# Designing a nanobody against a Cryobacterium WYL domain-containing protein

Target sequence: MSALEQATVDQVTVNLTYTAAEGQTTRREVEPMIFALTAGQWKLVAWCRLREGIRWFALTRIQRATVTRHPCTGHQIEEIGKPPTLAHSVHF

Starting nanobody (the binder, numbered sequentially along its chain): QVQLQESGGGLVQAGGSLRLSCAASGSPFVPNGMGWYRQAPGKQREFVAISLVFTTEYAGSVKGRFTISRDNAKNTVYLQMNSLEPEDTAVYYCNVKLLGNEYWGQGTQVTVSA

Structure prediction before any mutation:
């Protein structure tokens, strides 16, 4: 946890080992941006380099975070938008 | 856009205590880090303490004497300074880190008399 927070402050990338809600575990390089509390759960808001988009990662589903030496691109806070409401999107 | 309001400095005798506060406004997000640096006359600005979202870090010279805490609902960081020594005399600057940007307070004077 402290290494992930320090990477966010230092603006370097992190390789996340992440388990999605459906159980699949993948690894991805992200540019960490902020931590946000959404619906009682802490999320890491980060730019996913391979998907070229912002994603919200539940902290409880991050299995491992490995800090790199790669500098972040400098994405702006205004790009973050609203937290995802995937459950609401699935309803309608 | 982030604005900082510092308070809590002053004059105190050695062995005394002070509590510094710094409130950040102008952002809906919890800052990545909120903390304090200090600069004594004729010296370079030096790190004192930082509260990250879940963890804290201290300069070795203040460990055990200073305690940093933050209230994320108010985006406010506090520095409790106990067992103050004359060597702690400095201007203390609030520092806020948010998404690769740094914001600095105007500084507050802390003077510790022997």
């Amino acid at each position: 946890m402290s290494a992930l927070e320090q990477a966010t402050v230092d603006q370097v990338t992190v390789n996340l080992t992440y388990t999605a809600a459906e159980g699949q575990t993948t690894r991805r390089e992200v540019e960490p941006m902020i931590f946000a509390l959404t619906a009682g759960q802490w999320k890491l808001v980060a730019w996913c380099r391979l998907r070229e988009g912002i994603r919200w990662f539940a902290l409880t589903r991050i299995q491992r975070a490995t800090v790199t030496r790669h500098p972040c691109t400098g994405h702006q806070i205004e790009e973050i938008g609203k937290p995802p409401t995937l459950a609401h999107s699935v309803h309608f | 856009q982030v604005q900082l309001q510092e308070s809590g400095g002053g004059l105190v005798q050695a062995g005394g205590s002070l509590r510094l506060s710094c409130a950040a406004s102008g952002s809906p997000f919890v800052p990545n880090g909120m903390g304090w640096y200090r600069q004594a006359p004729g010296k370079q600005r030096e790190f004192v303490a930082i509260s990250l979202v879940f963890t804290t870090e201290y300069a070795g010279s203040v460990k055990g004497r200073f305690t940093i805490s933050r209230d994320n609902a108010k985006n406010t960081v506090y520095l409790q300074m106990n067992s103050l020594e004359p060597e702690d005399t400095a201007v203390y600057y609030c520092n806020v880190k948010l998404l690769g940007n740094e914001y600095w307070g105007q500084g507050t004077q802390v003077t510790v008399s022997a």

All structures and effects on binding described here are computer predictions, not measurements.

## CDR1 and CDR2 on the target's nonpolar surfaces

Problem: Would V30Y in CDR1, together with V53F in CDR2, hurt the binder's grip on the target?

Solution: Yes, it is predicted to weaken binding. In the parent sequence, V30 grazes target F35, while V53 rests on target F35 and W42 and hydrogen-bonds through its backbone to target E5. The variant cannot be placed on the target with confidence. The larger rings may crowd this patch, though either mutation could be responsible.

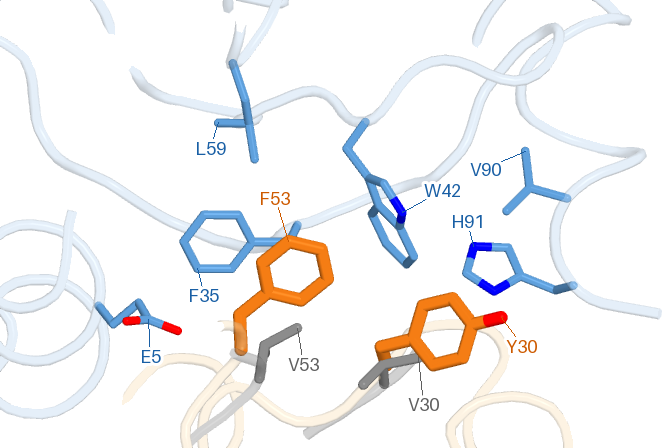
V30Y and V53F near target E5, F35 and W42, with old side chains in gray, new ones in orange and target residues in blue. Each close-up shows one of several predicted models, with close polar atoms joined by dashes; only those that persist from model to model count as bonds in the text.

Problem: In what direction, if any, would F29Y in CDR1 move binding?

Solution: Upward, by the prediction. Like phenylalanine, tyrosine lies against target I34, I77 and I80, and its hydroxyl allows an added hydrogen bond to the backbone of target G81. Binder N32 loses contact with target T8. The gain may come from adding a polar link while preserving the ring's nonpolar fit. F29Y enters the parent sequence.

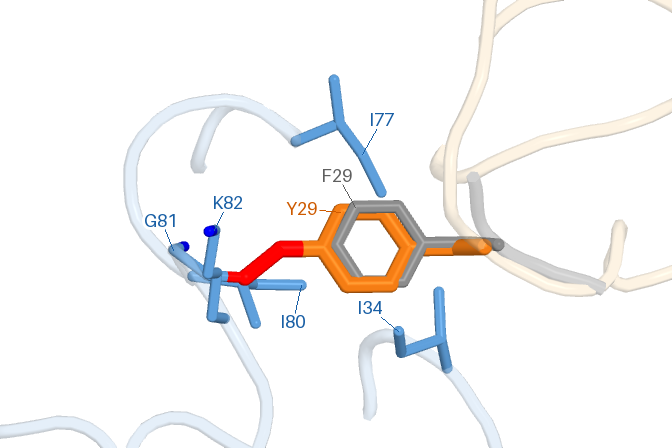
F29Y beside target I34, I77, I80 and G81.

Problem: Does F54R in CDR2 strengthen or weaken the complex?

Solution: It greatly weakens the modelled complex. F54 nestles among target E5, F35, W42 and L59. Arginine keeps the backbone hydrogen bond to E5 and touches target M1 and W42, but gives up F35 and L59, and the binder shifts position. A flexible, charged side chain appears ill suited to this largely hydrophobic site.

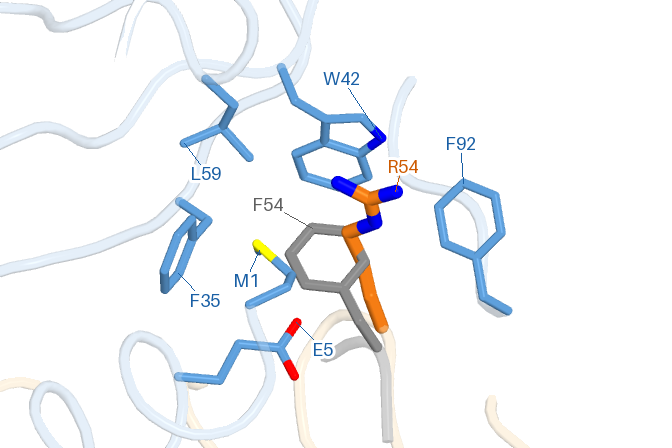
F54R among target M1, E5, F35, W42 and L59.

## The target's N-terminal helix and the CDR3 edge

Problem: Would L52F in CDR2, paired with L99A in CDR3, loosen the binder's hold?

Solution: No, it is expected to improve it. L52 touches E5 on the target's N-terminal helix, and phenylalanine extends that contact to target V9. A99 keeps leucine's contacts with target M33 and I77 but lets go of H75 and Q76, while binder N32 gains target I34. Broader coverage of the helix may help, as may less bulk in CDR3, but the effects cannot be separated. Both mutations are carried forward.

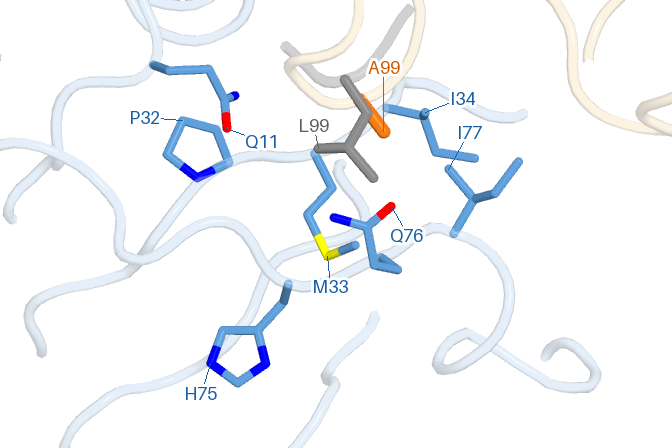
L99A beside target M33, H75, Q76 and I77.

Problem: Which way, if any, would N32T in CDR1 and N101E in CDR3 move binding?

Solution: Predicted binding moves downward. N32 hydrogen-bonds to the backbone of target M33 and leans on target I34, whereas threonine touches target T8 instead. N101 brushes target Q76, but glutamate finds no stable partner. Binder F52 also loses target E5. Either mutation could account for the decline.

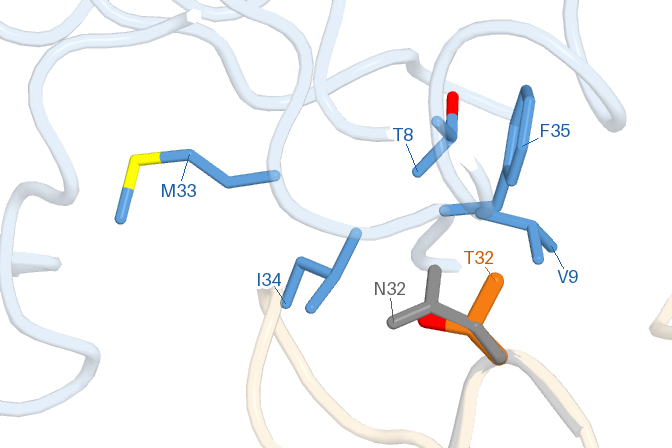
N32T near target T8, M33 and I34.

Problem: Does N101G in CDR3, on its own, strengthen or weaken the complex?

Solution: It weakens it in the prediction. Glycine removes the light touch on target Q76. So faint a contact hardly explains the result, although the extra backbone freedom of glycine might unsettle the loop.

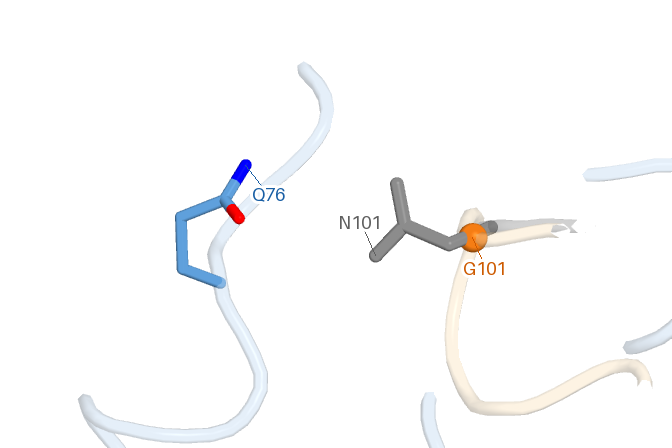
N101G near target Q76.

## The target's strand and the helix beside it

Problem: Would the N32Y variant in CDR1 hurt the binder's grip?

Solution: Yes, computed binding is far weaker. Asparagine fits against target M33 and I34, hydrogen-bonding to the M33 backbone, but with tyrosine no reliable binding arrangement emerges. The space beside this strand may be too tight for a large ring.

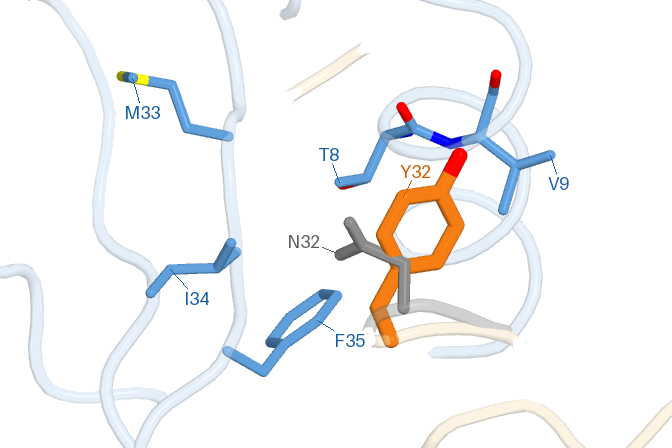
N32Y, with the variant laid onto the parent's pose, near target T8, M33, I34 and F35.

Problem: In what direction, if any, would F52R in CDR2 and N101Q in CDR3 take binding?

Solution: Sharply downward, according to the prediction. Arginine still lies along target E5 and V9, while glutamine fails to keep asparagine's light contact with target Q76. These small differences do not explain so large a drop. A charge may sit poorly against nonpolar V9, but the change at 101 may also contribute.

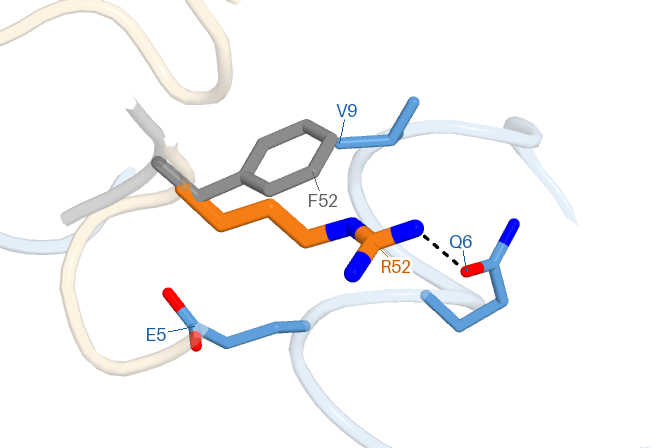
F52R against target E5, Q6 and V9.

Problem: Does F54L in CDR2 make the complex stronger or weaker?

Solution: Much weaker, as modelled. Leucine retains the backbone hydrogen bond to target E5 and the contact with W42, but no longer presses on E5, F35 or L59. Binder Y29 also loses target I80, and binder N32 trades target I34 for T8. Since both leucine and arginine fare badly, the site seems to need the broad, flat shape of a ring as well as nonpolar character.

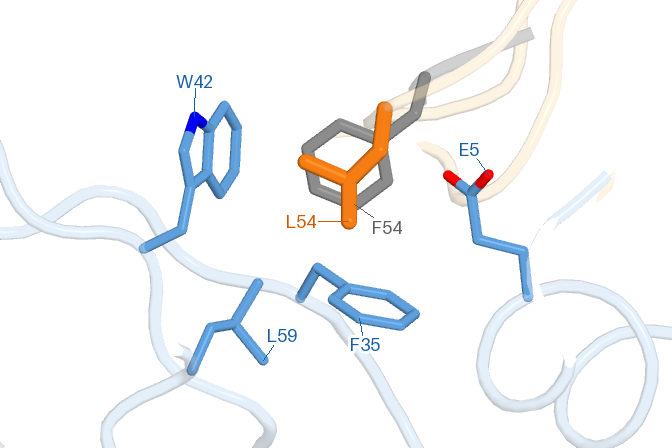
F54L among target E5, F35, W42 and L59.

## Around the target's isoleucine patch

Problem: Would Y29L in CDR1, combined with T55N in CDR2, hurt the binder's grip?

Solution: Yes, a large loss of binding is predicted. Leucine touches target I34 and I77 but falls short of I80, which tyrosine reaches. The hydrogen bond from the T55 side chain to target E5 gives way to one from the N55 backbone. Reduced coverage of the isoleucines and loss of the threonine hydroxyl are both plausible causes.

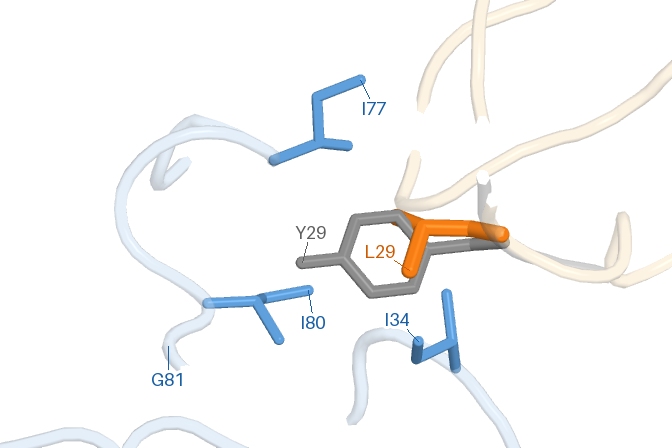
Y29L beside target I34, I77 and I80.

Problem: Where, if anywhere, would L98F in CDR3 move binding?

Solution: Downward, in the computed comparison. Leucine and phenylalanine both rest on target I77, so the added bulk brings no new partner. The contacts do not reveal why the ring does worse.

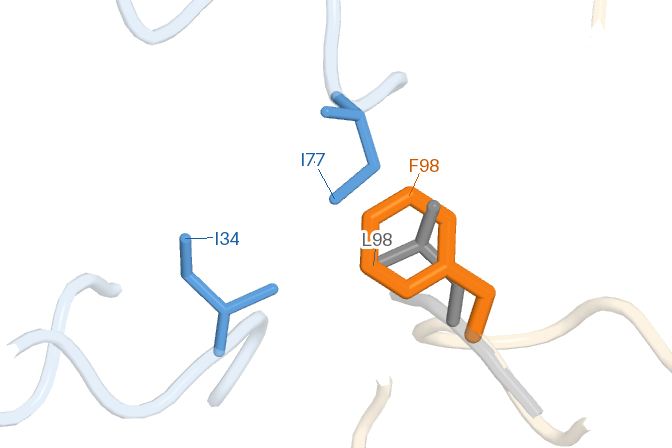
L98F near target I34 and I77.

Problem: Does Y29F in CDR1, with A99G in CDR3, strengthen or weaken the complex?

Solution: It does neither, as predicted binding stays about the same. F29 covers target I34, I77 and I80 just as tyrosine does, and the earlier hydrogen bond to target G81 is not evident in the current parent sequence. Glycine exchanges alanine's contacts with target M33 and I77 for glancing ones there and at T8, Q11 and I34. The ring at 29 may matter more than its hydroxyl, although the mutations could offset each other. Y29 and A99 stay.

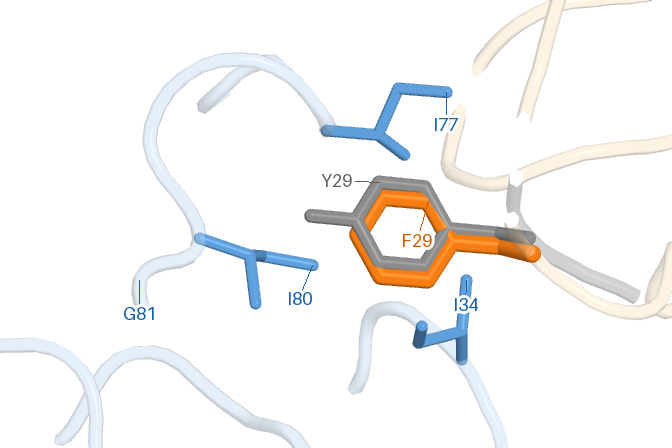
Y29F against target I34, I77 and I80.

Problem: Would Y29F in CDR1, this time with F54V in CDR2, weaken the binder's hold?

Solution: Yes, predicted binding suffers severely. The parent sequence sets Y29 on the target's isoleucines and F54 against target E5, F35, W42 and L59, but the variant yields no dependable placement. F54V is the likelier cause, since F29 is tolerated in other designs and the other replacements of F54 are costly on their own.

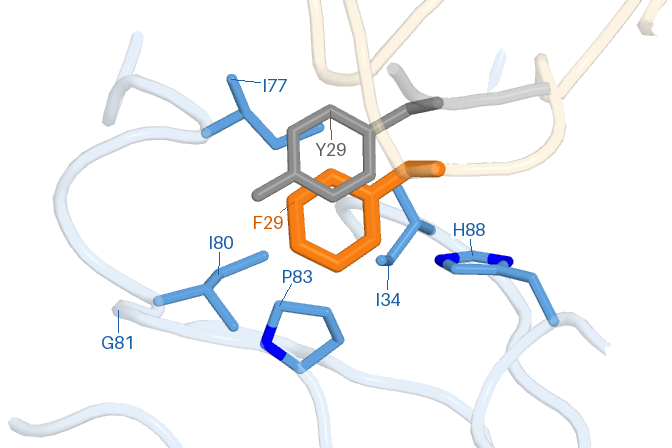
Y29F near target I34, I77 and I80.

## CDR1 between the target's helix and strands

Problem: In what direction, if any, would the CDR1 mutations S27V and N32M move binding?

Solution: Steeply downward, by the prediction. S27 skims target I77, whereas valine has no lasting contact. Methionine loses asparagine's hydrogen bond to target M33 and spreads over target T8, V9, I34 and F35, while binder F52 loses target E5. The long side chain may gain its contacts at a neighbor's expense, though S27V could share the blame.

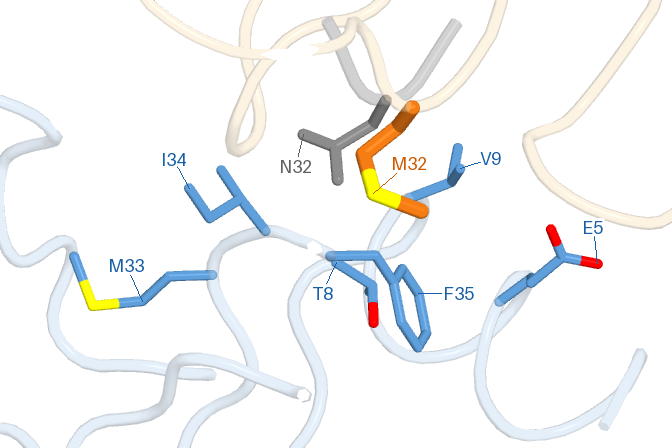
N32M among target T8, V9, I34 and F35.

Problem: Does N32W in CDR1 strengthen or weaken the complex?

Solution: It is predicted to weaken it greatly. Tryptophan leaves target M33 and I34 for T8, V9, F35 and W42. Binder V30 gains target L37 and W42, and binder T55 gains target S2. However, binder Y29 loses target I80, F52 loses target V9, and F54 loses target F35. The bulky ring seems to pry the binder's aromatic anchors out of place.

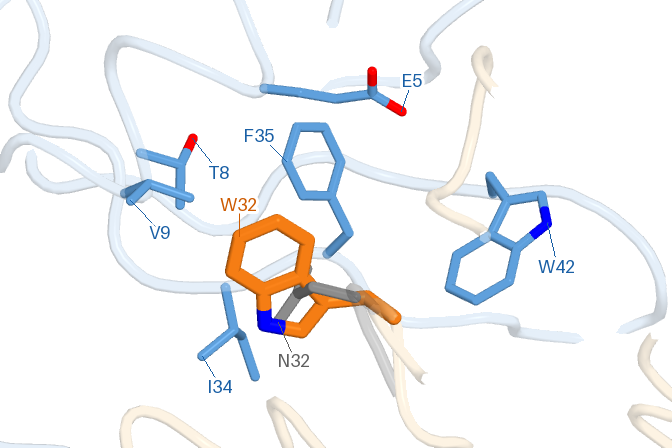
N32W near target T8, V9, F35 and W42, with the old binder laid onto the new pose.

Problem: Would V30I and N32P, both in CDR1, hurt the binder's grip?

Solution: No, they are expected to improve it. Where V30 only grazes target F35, isoleucine settles against target W42. Proline gives up the hydrogen bond to target M33 but keeps I34 and adds T8, and binder F52 gains target Q6. That hydrogen bond therefore looks dispensable in this combination. Compact proline may steady the loop while isoleucine adds nonpolar contact, but neither is tested alone. Both mutations are kept.

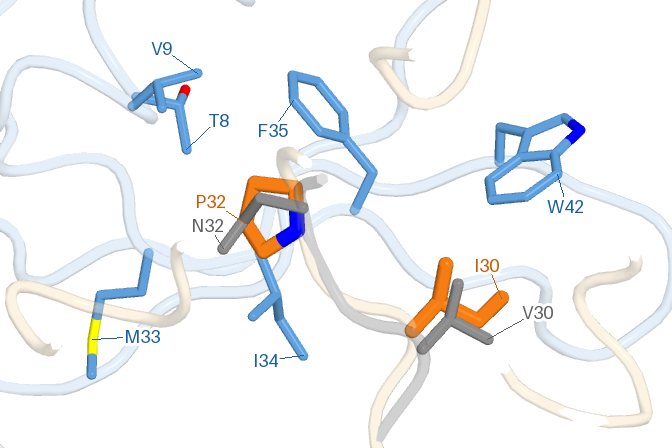
V30I and N32P near target T8, I34, F35 and W42.

## What this target wants from a binder

The best design carries F29Y, V30I, N32P, L52F and L99A. It has a confidently modelled interface and is predicted to bind far better than the starting nanobody.

Final sequence: QVQLQESGGGLVQAGGSLRLSCAASGSPYIPPGMGWYRQAPGKQREFVAISFVFTTEYAGSVKGRFTISRDNAKNTVYLQMNSLEPEDTAVYYCNVKLAGNEYWGQGTQVTVSA

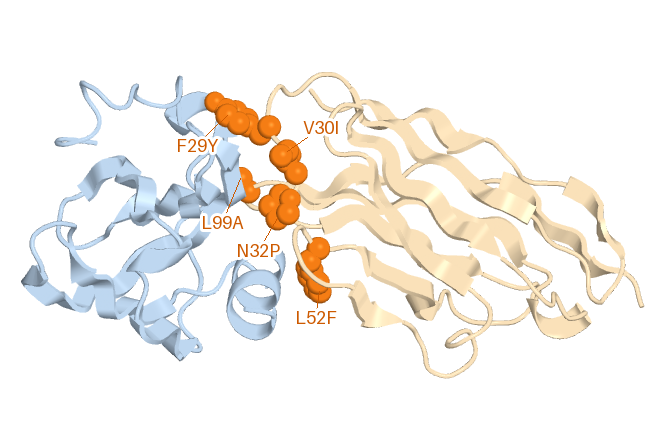
The whole final complex, with the target in pale blue, the binder in pale orange and side chains that differ from the start as orange spheres.

The predictions favor aromatic anchors at three binder positions. F54, the best supported, fills the site lined by target M1, E5, F35, W42 and L59. Tyrosine at 29, with phenylalanine a workable alternative, spans target I34, I77 and I80. F52 lies along E5, Q6 and V9 of the target's helix.

Around these anchors, the predictions favor modest nonpolar side chains: I30 on target W42, P32 on T8 and I34, V53 on F35 and W42, L98 on I77, and A99 on M33 and I77. Binder K97 also rests on target V9. For polar links, they favor keeping the backbone hydrogen bonds from binder 53–55 to target E5, the T55 hydroxyl that also bonds to E5, and N101, which hydrogen-bonds to target Q76 in the final design.

They argue against replacing F54, putting a large side chain at 32, enlarging L98 to a ring or changing N101. Evidence against rings at 30 and 53, arginine at 52, leucine at 29 and asparagine at 55 is less direct, since each comes from a paired variant. Extra contacts appear to help predicted binding only when the aromatic anchors stay seated.